# Antibody replacements against a Strongyloidea protein kinase domain-containing protein

Target sequence: MKLPIKWLAPETITTFTFSLKTDVFSFGVMVYEIFADGAEPWDGQTNAEVKVAVTEGKCLTFPKCTPEKLRKFFIQRVFAKNPALRATMAEVRLHSA

Starting Fv, with heavy chain (HC) and light chain (LC) each numbered sequentially: VH: EVQLQESGAELMKPGASVKISCKATGYTDDFYLIEWIKQRPGHSLEWIGEIWVGVPHIYYNEKVKGKVTFTADASSNTAYMQLSSLTSEDSAVYYCARDEDGLAYWGQGTTLTVSS VL: DIELTQSPATLSVTPGDSVSLSCRASQSISKYLHWYQQKSHESPRLLIKYASTLESGIPSRFSGSGSGTDFTLSINSVETEDFGVYFCQQFYRAPVTFGGGTKLDIK

All structures and binding changes here come from prediction, with nothing measured at the bench.

## LC position 91 and the HC loops

The first variant replaces D to T at HC position 30, H to S at HC position 57 and F to S at LC position 91. It ranks far worse than the starting design, the initial baseline, and has no reliable placement. In the baseline, HC D30 grazes target Q76, HC H57 rests on target T61, and LC F91 covers target K64 and C65. Losing both rings may remove too much contact surface.

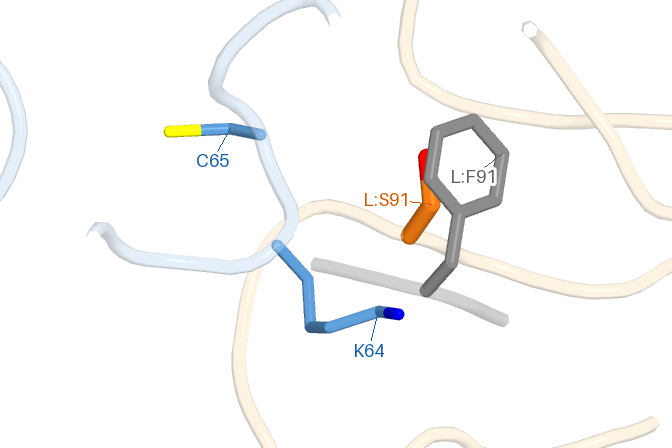
F to S at LC position 91 beside target K64 and C65, with the old side chain gray, the new one orange and target residues blue. Here and below, any dashes link polar atoms that lie close in one sampled model; the text follows the consensus of the predictions, so the two can differ.

Next come E to Q at HC position 50, W to Y at HC position 52 and F to Y at LC position 91. The variant ranks level with the baseline, which stays. HC Q50 trades salt bridges to target K64 and R71 for a hydrogen bond to K64, and HC Y52 keeps target I75 but leaves K72. LC Y91 retains the backbone hydrogen bond to target C65. New backbone bonds from LC Y92 to target K64 and C65 may offset the losses.

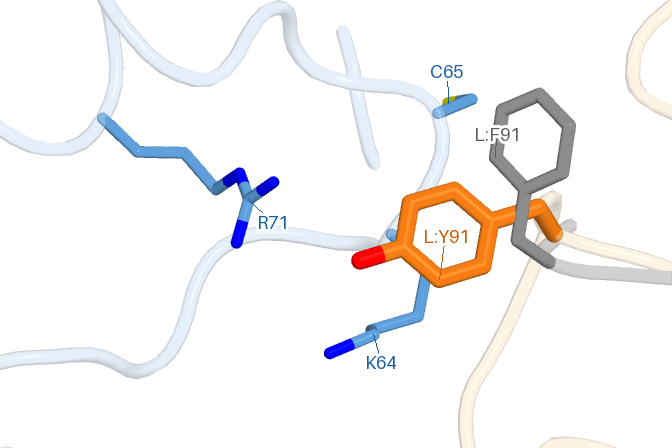
F to Y at LC position 91, with target K64, C65 and R71.

## CDR-H3 and neighboring loops

With D to E at HC position 99, D to N at HC position 101 and Y to L at LC position 32, the variant is a much poorer predicted binder. Its position on the target is uncertain. The replacements put at risk the HC D99 salt bridge to target K64, the HC D101 hydrogen bond to the target E68 backbone, and the LC Y32 ring against target C65. Their effects cannot be separated.

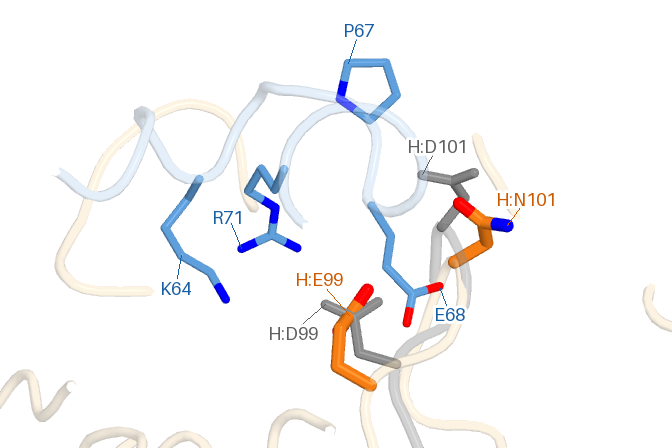
D to N at HC position 101 and D to E at HC position 99, near target K64, P67, E68 and R71.

Combining F to Y at HC position 31, D to H at HC position 101 and F to W at LC position 91 is expected to reduce affinity sharply. No dependable complex emerges. Baseline HC F31 lies against target K72, I75 and Q76. All three new side chains are larger, so crowding there, at target E68 or at C65 is plausible.

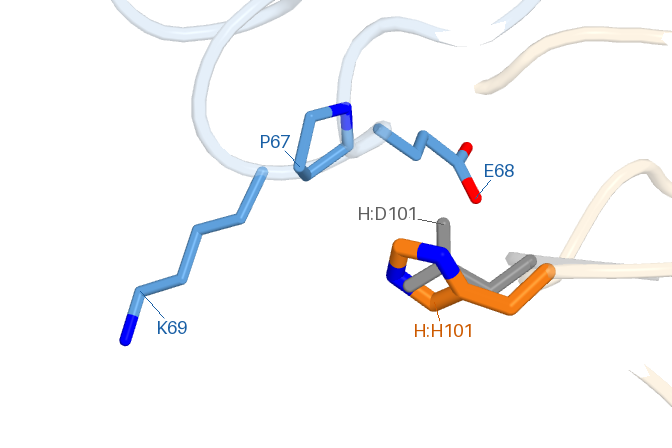
D to H at HC position 101, overlaid on the baseline pose with target P67, E68 and K69.

## CDR-H2 and its surroundings

Three HC replacements follow: F to V at position 31, H to N at position 57 and D to N at position 99. This variant ranks better and becomes the baseline. Where HC H57 only leaned on target T61, N57 hydrogen-bonds to T61 and the target C59 backbone, while HC P56 gains target G57 and K58. HC V31 only brushes the target, and HC N99 gives up the bridge to target K64 to lie against E68. The closer fit along the target loop may outweigh those losses.

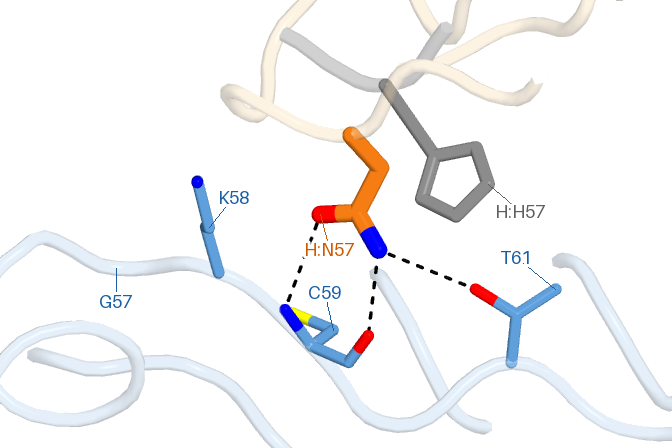
H to N at HC position 57, with target G57, K58, C59 and T61.

The next variant carries W to Y at HC position 52, R to G at LC position 93 and A to W at LC position 94. It is a better predicted binder and is carried forward. HC Y52 keeps target I75 and exchanges the old ring's contacts with T61 and K72 for hydrogen bonds to E68 and R71. Neither LC position had a steady contact in the baseline; now G93 skims target K64, and W94 covers T61, P63 and K64. Both polar bonds and buried surface could contribute.

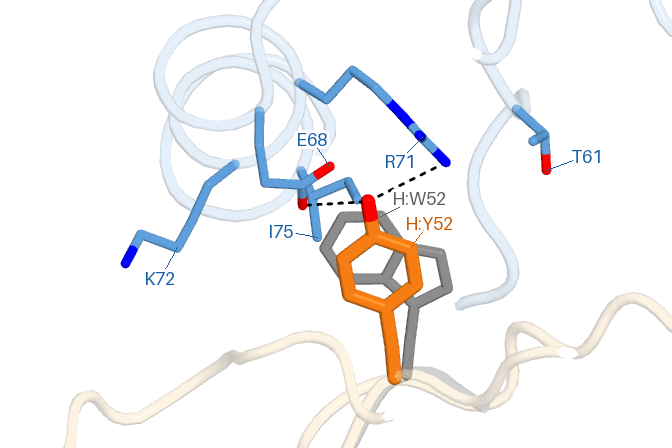
W to Y at HC position 52, among target T61, E68, R71, K72 and I75.

On the HC, L to K at position 33, E to W at position 50 and P to E at position 56 are expected to reduce affinity greatly. The binding mode is unresolved. Tryptophan cannot reproduce the HC E50 salt bridges to target K64 and R71, and its bulk may matter more, since glutamine was tolerated in an earlier combination. Charges also replace the nonpolar contacts of HC L33 with target E68 and HC P56 with target G57 and K58.

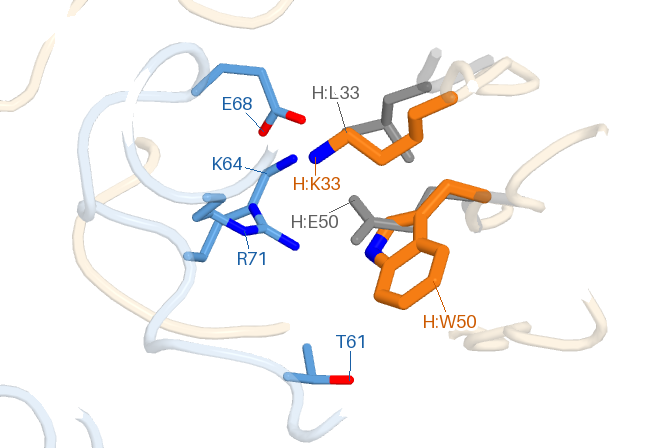
E to W at HC position 50 and L to K at HC position 33, overlaid on the baseline pose with target T61, K64, E68 and R71.

## Around target K64, E68 and R71

A variant with L to A at HC position 33, D to N at HC position 101 and V to F at LC position 96 ranks far worse. It finds no clear placement. In the baseline, HC L33 and D101 both touch target E68, and LC V96 sits against target K64, where phenylalanine may not fit. HC N101 has now appeared in two poor variants, though never alone.

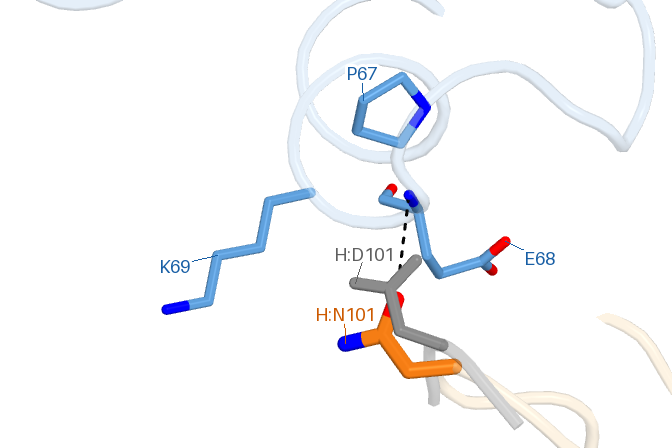
D to N at HC position 101, beside target P67, E68 and K69.

Replacing L to S at position 33, N to E at position 99 and D to G at position 101, all on the HC, is expected to enhance affinity. This becomes the baseline. HC N99 made only glancing contacts, whereas E99 forms a salt bridge to target R71, despite lying near the like-charged E68. HC G101 hydrogen-bonds to target E68 through its backbone and removes an acid from that neighborhood, while HC S33 has no steady contact. HC D29 shifts from target K72 to Q76, and HC Y52 loses its bond to target E68. Since E99 also appeared in a poor variant, its value may depend on its neighbors.

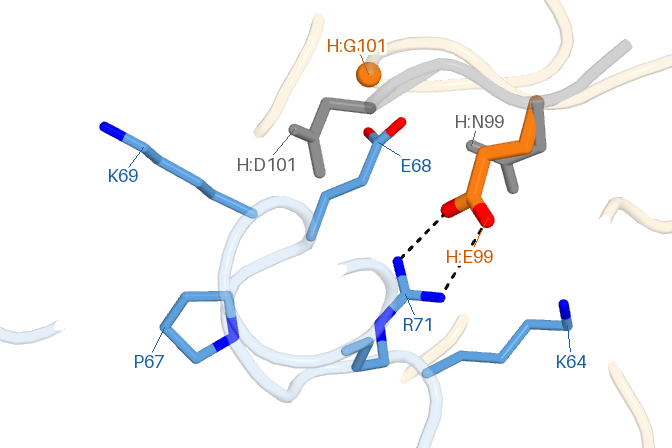
N to E at HC position 99 and D to G at HC position 101, with target K64, P67, E68, K69 and R71.

Next are P to L at HC position 56, E to D at HC position 99 and V to D at LC position 96. The result is a much poorer predicted binder, with no trustworthy geometry. The shorter HC D99 may fall short of target R71, and HC L56 gives up the rigid proline against target G57 and K58. LC D96 adds another acid near target K64, where valine supplied nonpolar contact.

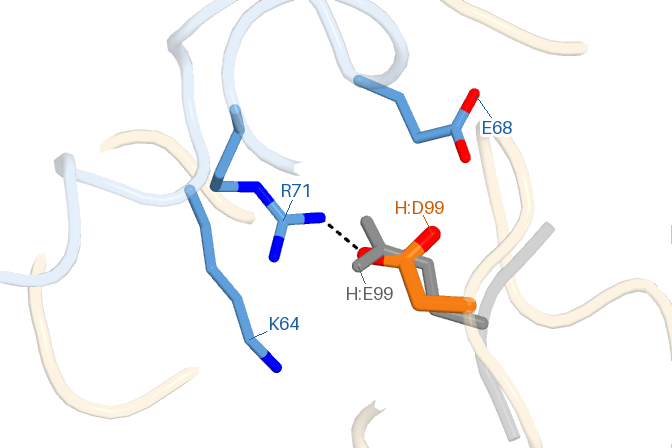
E to D at HC position 99, near target K64, E68 and R71.

## CDR-H2 with CDR-H3 and the LC

Together, E to D at HC position 50, N to D at HC position 57 and Y to R at LC position 92 rank far worse. The prediction settles on no arrangement. HC D50 has less reach toward target K64, and HC D57 lacks the amide donor that N57 may use to bond with the target C59 backbone. LC Y92 only grazed target C65, so its contacts explain little.

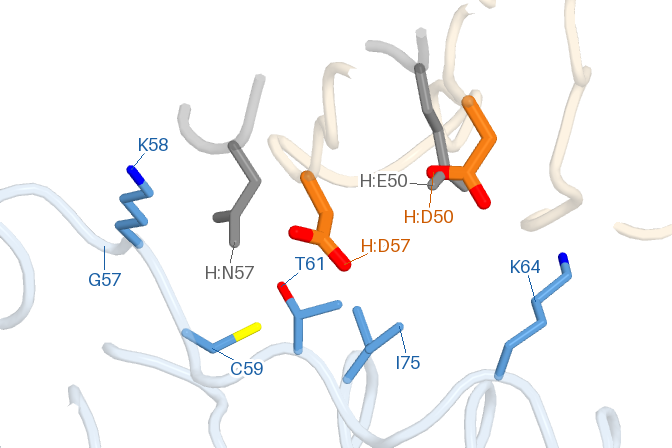
N to D at HC position 57 and E to D at HC position 50, with target G57, K58, C59, T61, K64 and I75.

The HC replacements Y to W at position 52, N to Q at position 57 and E to D at position 99 are expected to reduce affinity substantially. The binder shifts on the target. HC W52 leaves target T61 and spreads over E68, R71, K72 and I75, while the longer HC Q57 bonds to the backbone of target G57 instead of C59. HC D99 bridges to target K64 rather than R71 and remains near E68. A broader tryptophan footprint apparently does not compensate.

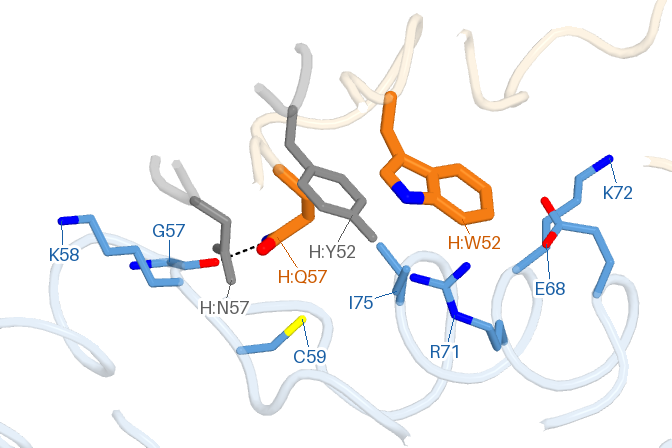
N to Q at HC position 57 and Y to W at HC position 52, with target G57, K58, C59, E68, R71, K72 and I75.

Another HC variant, with V to I at position 31, Y to W at position 52 and E to D at position 99, is also a far poorer predicted binder. HC I31 loses target I75, HC W52 loses target T61, and HC D99 again turns to target K64. HC E50 picks up target R71, but the HC G101 bond to target E68 disappears and HC R98 comes near the like-charged target K72. Rearranged charge pairing may be part of the cost.

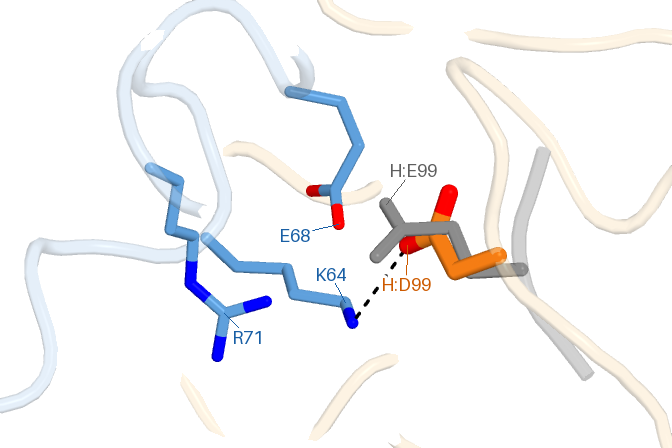
E to D at HC position 99, with target K64, E68 and R71.

With Y to F at HC position 52, E to S at HC position 99 and Y to F at LC position 32, the variant ranks much worse. Both phenylalanines keep the tyrosines' contacts: target T61 and I75 for the HC, C65 for the LC. HC S99, however, loses the bridge to target R71 and scarcely reaches E68. That is the likeliest cause, although the missing hydroxyls may also matter.

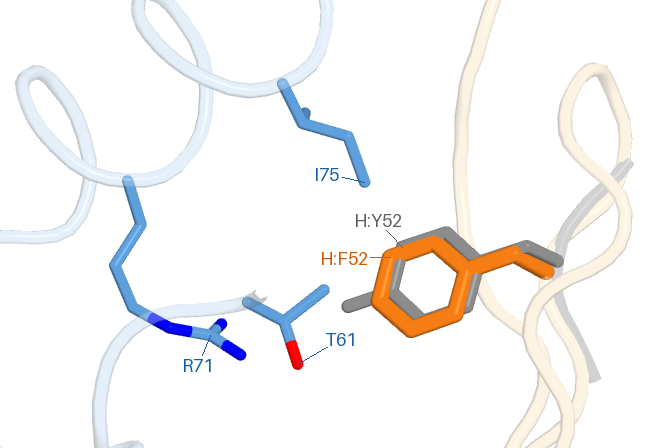
Y to F at HC position 52, beside target T61, R71 and I75.

Replacing Y to W at HC position 52, G to D at HC position 101 and F to H at LC position 91 is expected to reduce affinity markedly. The binder moves, and HC W52 keeps target I75 but loses T61. HC D101 makes only marginal contact with target E68 where glycine hydrogen-bonded. LC H91 bonds to the target C65 backbone but loses the ring packing against K64 and C65. HC E99 is retained, which suggests it is insufficient by itself.

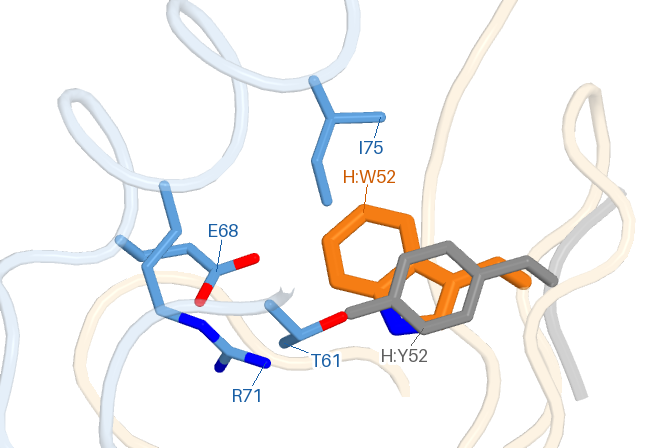
Y to W at HC position 52, with target T61, E68, R71 and I75.

## The whole interface

The best design ranks far better than the start and has a confidently predicted interface. It carries HC V31, S33, Y52, N57, E99 and G101, plus LC G93 and W94, although W94's earlier contacts are no longer steady.

Best design: VH: EVQLQESGAELMKPGASVKISCKATGYTDDVYSIEWIKQRPGHSLEWIGEIYVGVPNIYYNEKVKGKVTFTADASSNTAYMQLSSLTSEDSAVYYCAREEGGLAYWGQGTTLTVSS VL: DIELTQSPATLSVTPGDSVSLSCRASQSISKYLHWYQQKSHESPRLLIKYASTLESGIPSRFSGSGSGTDFTLSINSVETEDFGVYFCQQFYGWPVTFGGGTKLDIK

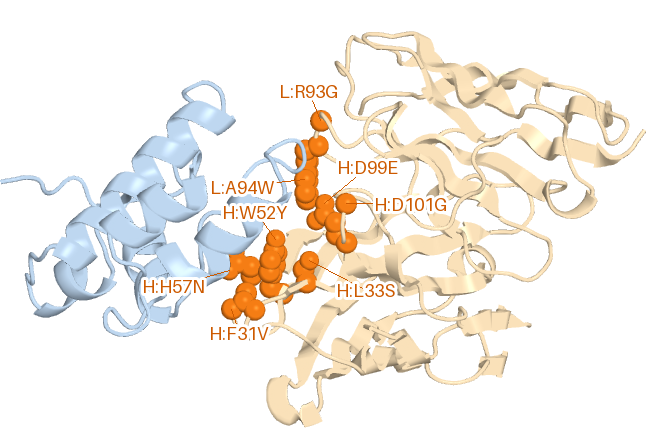
The complete complex, with the target pale blue, the binder pale orange and side chains that differ from the start as orange spheres.

The predictions favor surrounding target K64 with the acids HC E35 and E50 and the nonpolar LC F91 and V96, with aromatic LC Y32 and F91 against target C65. Target R71 suits the long acid HC E99, paired with HC G101 beside target E68. Along the target loop from G57 to T61, they favor compact HC V55 and P56 and hydrogen-bonding HC N57 and Y59. HC Y52 spans target T61 and I75, while HC V31 and D29 hold the helix at target I75 and Q76.

In this setting, the predictions disfavor shortening HC E99, restoring HC W52 or D101, and replacing HC N57 with D or Q. Poor variants also include those with W or D at HC position 50, F or D at LC position 96, and S, H or W at LC position 91. Every replacement was made alongside others, so these preferences are inferences from combinations.